User: The target is the flagellar protein FliJ: MNRLILERIMPIAEHEKEDAALEVRGFKARLETEMEKLYDLLLMYESLIKHQDEQSGNIDLLMSQYREKTREQVKRQIETQQLVVQQACNRYHASQERLLGKVVEEKKYVTLHEKVSMQEMTVAKLTEQQMMDELAVIHHGKGK

The starting design is a 64-residue minibinder: MSEDEEWLLEQKQDLKVLRVFLAASEAFDSGDPDEAVATFPEFREAMREFNEYIARFRRRRRRR

Computed backbone of the complex, before any changes:
């Protein structure tokens, strides 16, 4: 009786697990996108440092001021993007925890279903043996 | 090494750590939740370390 209820619940738990798995993939893709943006900004900053070093001996004051300001603007963009990456990472981790909760829930029902099924089989075997014993007594004792 | 170069190396190191974390989390990409459960304690620890590292990095940036 409880086995049939579990067999109706298990597909629902499996569906919820699959939905959580899709959520994890979505948050991971978002995190990867934000990491790519951060990587591109780091390359830009590195280029600005390298270019400035190559020109340090011949650059006039006004050009030096523009390059320094540009470098500082990119540095601030990097700092902002790091916070965006951190938020995306935290969201991804939270989705992993939600998935693991659904996996544990589904496994609980699978384990319980196995236990109930084994108990039903044991009871069925005992009932069959009792019926066989009763039939033997009837034939032996009441045949006349 | 200049202050700008040192700061850049720190940012590159942060990104490298995160890439390693993502590679370690590929079990969740495979769609095999049983494998994910088996590796979950390692993911929790890595996530805690990453968040603690970022918090220390933000404090250092504010001081400077």

Where does it sit?

Model: Every structure and binding outcome here is computed, not measured. The binder lays two helices along the target's helices. Its first runs from target Y45 and I78 past M35 to Y92, and its second returns along target L100, H93, C89 and Q82.

User: What happens with D14E and M47L?

Model: On the binder's first helix, D14 grazes target Q82; on its second, M47 rests against target H93. The candidate is expected to bind about as well as the start, which remains the running best. E14 hydrogen-bonds to Q82 and L47 keeps the H93 contact, but binder D29 now lies near target E32, where repulsion may offset any gain.

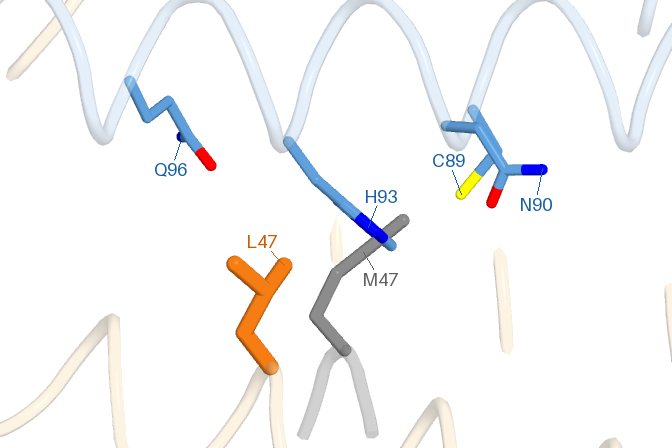
M47L near target C89, N90 and H93, with the old side chain gray, the new one orange and target residues blue. Each close-up shows one of several predicted models, with close polar atoms joined by dashes; only those that persist from model to model count as bonds in the text.

User: And F43R with R58Q?

Model: Both are on the second helix, where F43 brushes target H93 and Q96, and R58 brushes target L83 and Q86. This candidate is expected to be a stronger binder and becomes the running best. R43 hydrogen-bonds to Q96 and forms a salt bridge with target E97, while Q58 stays peripheral. Arginine plausibly suits this polar patch, though neither substitution is tested alone.

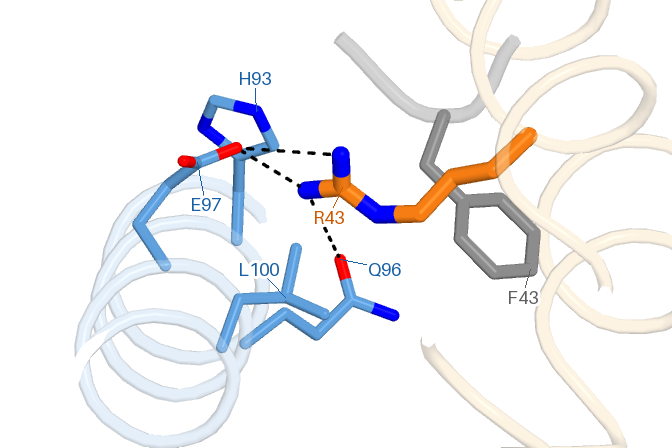
F43R beside target H93, Q96 and E97.

User: What about D29Q and M47H?

Model: Binder D29 forms a salt bridge with target K28, and M47 meets target H93. A weaker binder than the running best is expected. Q29 hydrogen-bonds to target K28 and Y92, and H47 touches target C89 and H93. The salt bridges to target K28 and E97 both disappear, which may outweigh those additions.

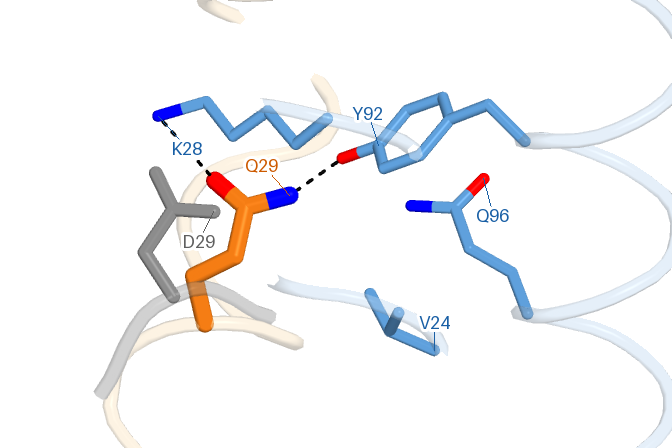
D29Q near target K28 and Y92.

User: How do R19D and Q58R fare?

Model: Binder R19 lightly contacts target M35 and Y39, as Q58 does target Q86. The pair is expected to give a weaker binder. D19 hydrogen-bonds to Y39 and R58 stays marginal, while binder L22 loses target Y92 and binder F57 loses Q86. The cost may lie in that lost packing.

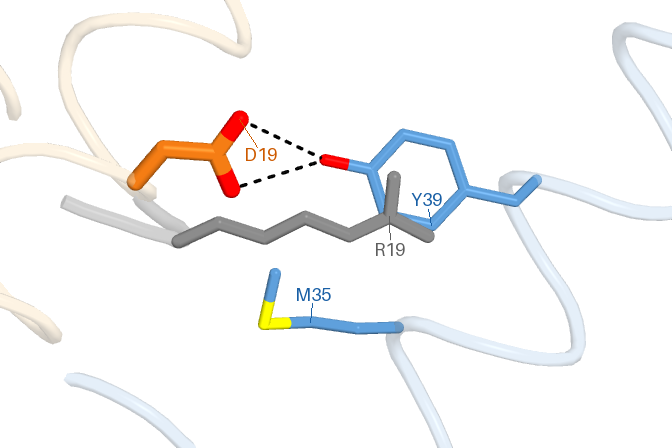
R19D beside target M35 and Y39.

User: What do F28S and D34Y do?

Model: Binder F28 lies against target Q96 and L100, and D34 just reaches target K107. This candidate is expected to be a weaker binder. S28 holds no steady contact, Y34 only skims K107, and binder F21 loses target C89 and Y92. Serine is probably too small to replace the ring.

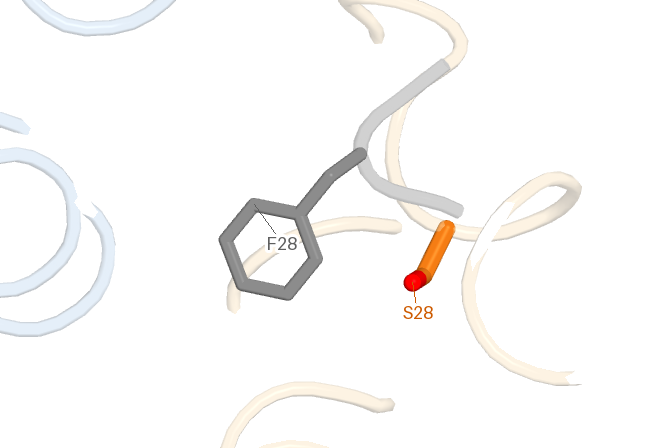
F28S, with the earlier binder overlaid on the new pose.

User: And I54V with F57Y?

Model: Binder I54 sits on target Q86, and F57 spans target Q82, L83 and Q86. Little change in binding is expected, so neither is kept. V54 retains Q86, while Y57 retains Q82 and hydrogen-bonds to the backbone of target E79, apparently an even trade for reduced packing.

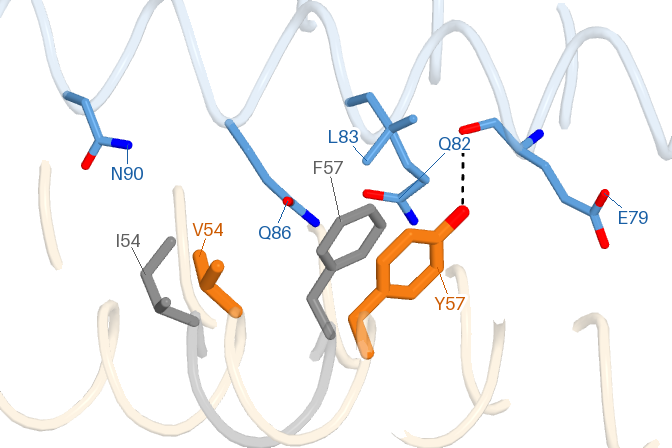
I54V and F57Y near target E79, Q82 and Q86.

User: What comes of R19V and R43H?

Model: Binder R19 grazes target M35 and Y39, while R43 bonds to target Q96 and E97. The candidate is expected to be a comparable binder, leaving the running best unchanged. V19 and H43 make only faint contacts, but binder R44 takes over the E97 salt bridge, which may compensate.

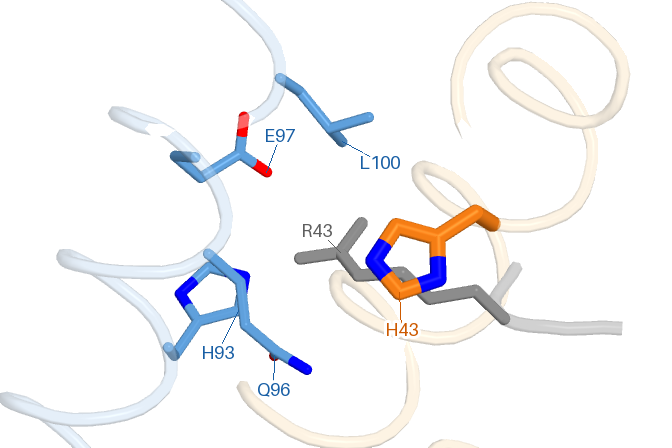
R43H near target Q96 and E97.

User: How about E5L and K12R?

Model: Early in the first helix, E5 skims target I49 and K12 pairs with target E46. Predicted binding is about level, and neither carries forward. L5 remains marginal and R12 preserves the salt bridge, suggesting that either positive side chain serves.

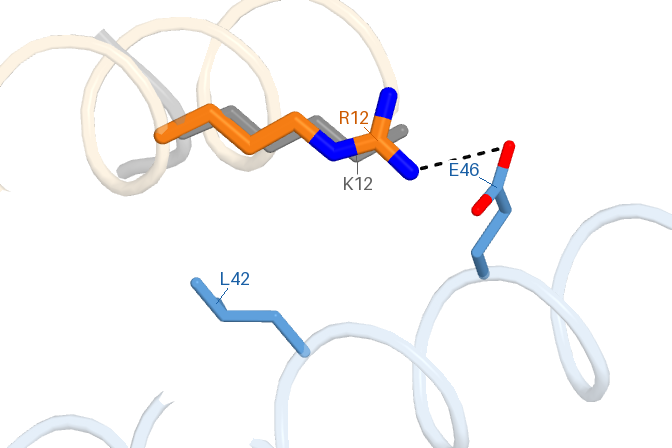
K12R beside target L42 and E46.

User: What about M47Y and F50Y?

Model: Binder M47 contacts target H93, and F50 contacts target C89. Together the substitutions are expected to make a stronger binder, the new running best. Y47 lies across C89 and H93 and hydrogen-bonds to target N90, while Y50 keeps C89. A ring with a polar tip seems to suit this partly polar surface, though the credit cannot be divided between the tyrosines.

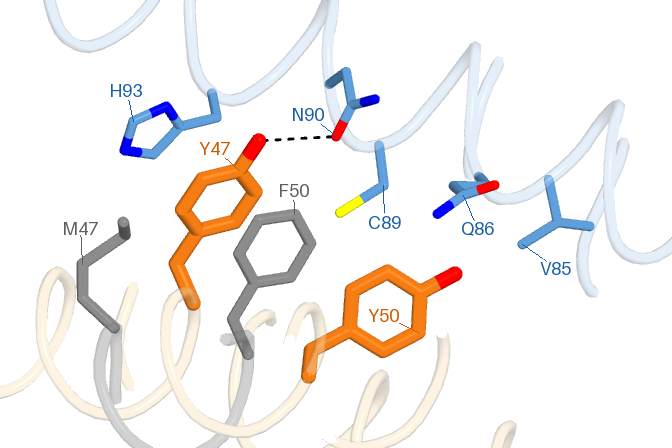
M47Y and F50Y near target C89, N90 and H93.

User: And F28D with Y47R?

Model: Binder F28 now covers target Q96, L99 and L100, while Y47 engages target C89, N90 and H93. The expectation is a weaker binder. Both replacements make only glancing contacts, and binder F21 loses target C89 and Y92. Charged side chains probably substitute poorly for these rings, especially aspartate beside leucines.

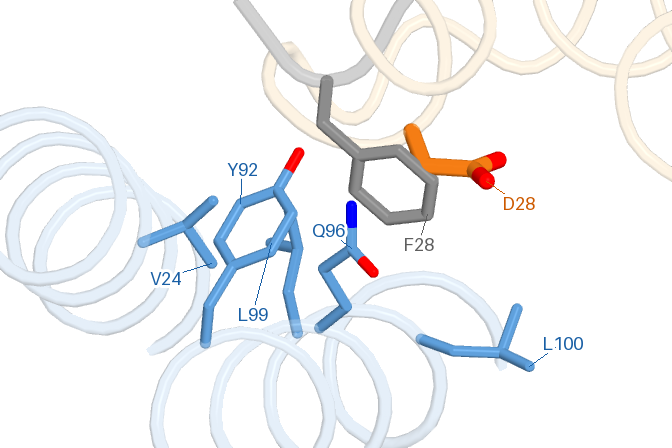
F28D near target Q96, L99 and L100.

User: What happens with V37Y and R43H?

Model: Binder V37 touches target L100, while R43 hydrogen-bonds to target H93 and Q96 and pairs with E97. This candidate is expected to bind much like the running best, which stays. Y37 adds target V104, and H43 keeps the hydrogen bonds without the salt bridge. Extra packing may balance the lost charge pair.

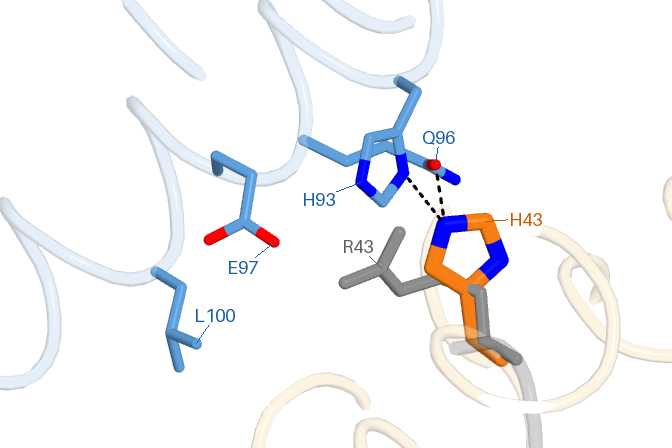
R43H beside target H93, Q96 and E97.

User: How do D4E and W7K fare?

Model: Binder D4 hydrogen-bonds to target Y45, touches I49 and forms a salt bridge with R71. Binder W7 nestles among target Y45, K75, I78 and E79. A far weaker binder is expected. The prediction cannot place it reliably, so its new contacts are unknown. Losing the broad ring and putting a positive charge near K75 could both hurt, as could lengthening D4.

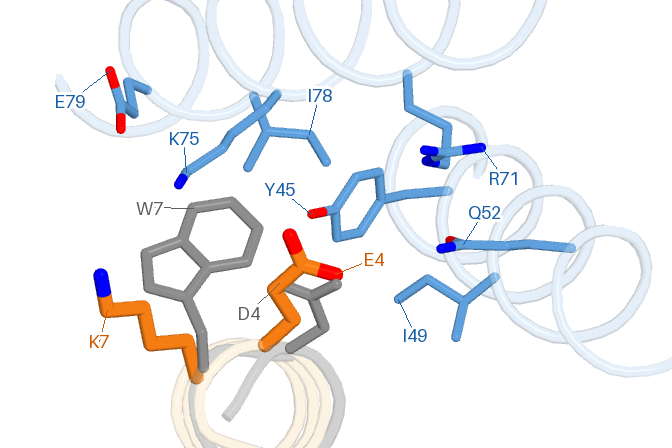
D4E and W7K with target Y45, R71, K75 and I78.

User: What about K12L and Y47F?

Model: Binder K12 pairs with target E46, and Y47 hydrogen-bonds to target N90 while covering C89 and H93. The result is expected to be a far weaker binder. L12 merely brushes target L42, F47 packs but lacks the hydroxyl for N90, and binder R61 loses its salt bridge to target E79. These polar links probably matter, though their shares are unclear.

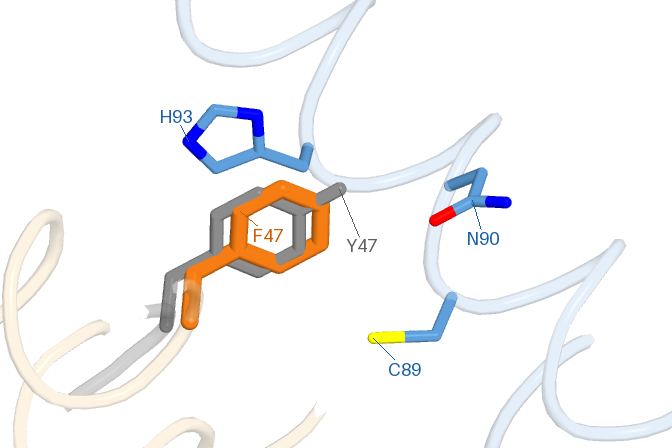
Y47F beside target C89, N90 and H93.

User: And F21L with D34E?

Model: Binder F21 rests on target C89, Y92 and H93, and D34 forms a salt bridge with target K107. This pair is expected to yield a weaker binder. Neither replacement keeps a steady contact. Leucine may lack the ring's reach, and glutamate may misplace the charge.

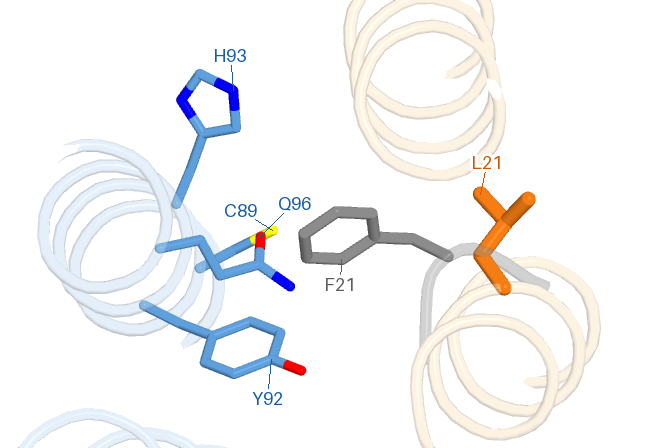
F21L near target C89, Y92 and H93.

User: What do L8V and Y47R do?

Model: Binder L8 fits against target L42, Y45 and E46, and Y47 against target C89, N90 and H93. The candidate is expected to be a far weaker binder. The shorter V8 loses L42, and R47 hydrogen-bonds to H93 but gives up C89 and N90. Loosening two separate patches may explain the large drop.

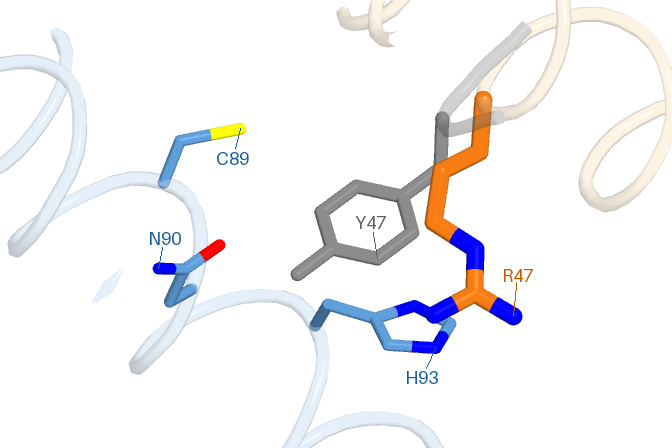
Y47R beside target C89, N90 and H93.

User: How about D14M and R61Q?

Model: Binder D14 grazes target Q82, and R61, late in the second helix, forms a salt bridge with target E79. A stronger binder is expected, and this becomes the running best. M14 packs against Q82, binder Q11 gains target I78, and Q61 has no steady contact. Closer packing along the first helix may outweigh the lost salt bridge, though neither substitution is isolated.

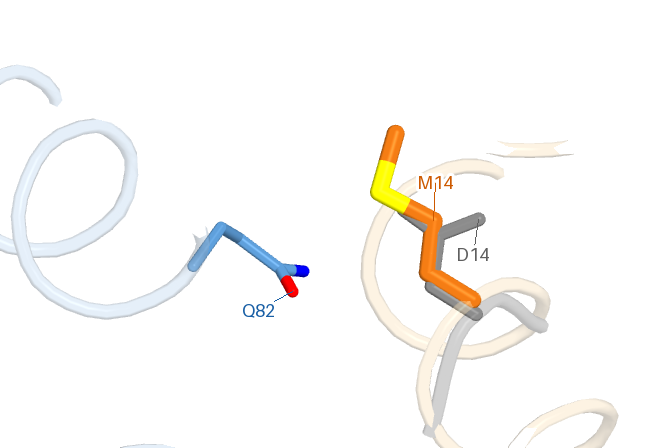
D14M beside target Q82.

User: And R19M with Q58M?

Model: Binder R19 skims target M35, and Q58 skims target L83 and Q86. Binding is expected to stay about the same, so the running best holds. M19 hardly reaches M35 and M58 makes no lasting contact, suggesting that both lie at the interface's edge.

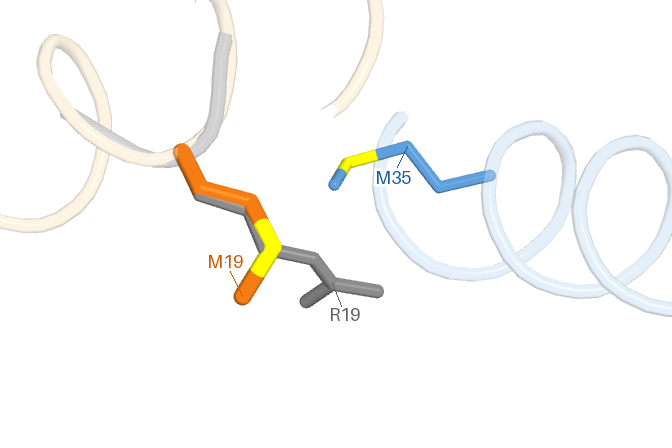
R19M beside target M35.

User: Which design is best overall?

Model: The one carrying D14M, F43R, M47Y, F50Y, R58Q and R61Q is expected to be a far stronger binder than the start, with a confidently predicted interface: MSEDEEWLLEQKQMLKVLRVFLAASEAFDSGDPDEAVATFPERREAYREYNEYIARFQRRQRRR

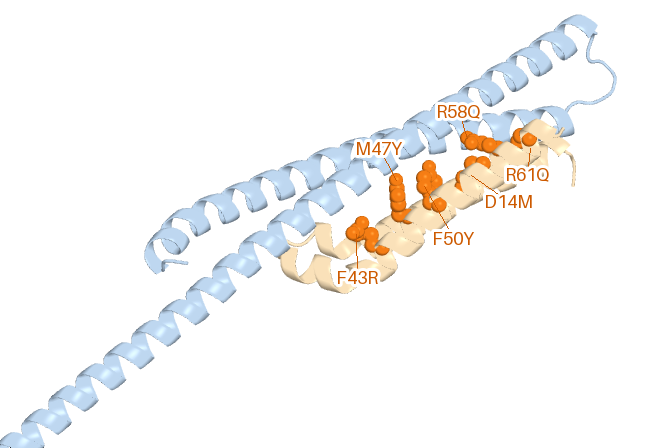
The final complex, with the target pale blue, the binder pale orange and side chains that differ from the start as orange spheres.

User: What does this target want from a binder?

Model: The predictions favor broad packing flanked by polar links, although paired substitutions leave each position's role an inference.

On the binder's first helix, they favor D4 by target R71, bulky W7 and L8 around target Y45, and lysine or arginine at 12 facing target E46. Further along, they favor methionine at 14 against target Q82, aromatic rings at 21 and 28 against target Y92 and L100 respectively, and aspartate at 29 for target K28.

On the second helix, they favor aspartate at 34 for target K107, a hydrogen-bonding side chain at 43 by target Q96, and arginine nearby for target E97. Tyrosines at 47 and 50 cover target C89, with the hydroxyl at 47 reaching target N90. Binder positions 5, 19 and 58 look more tolerant, though R19D with Q58R is disfavored.

The predictions argue against shrinking the packing side chains at 8, 21 and 28, putting charges in place of the rings at 7, 28 and 47, or giving up the links to target E46 and N90 together.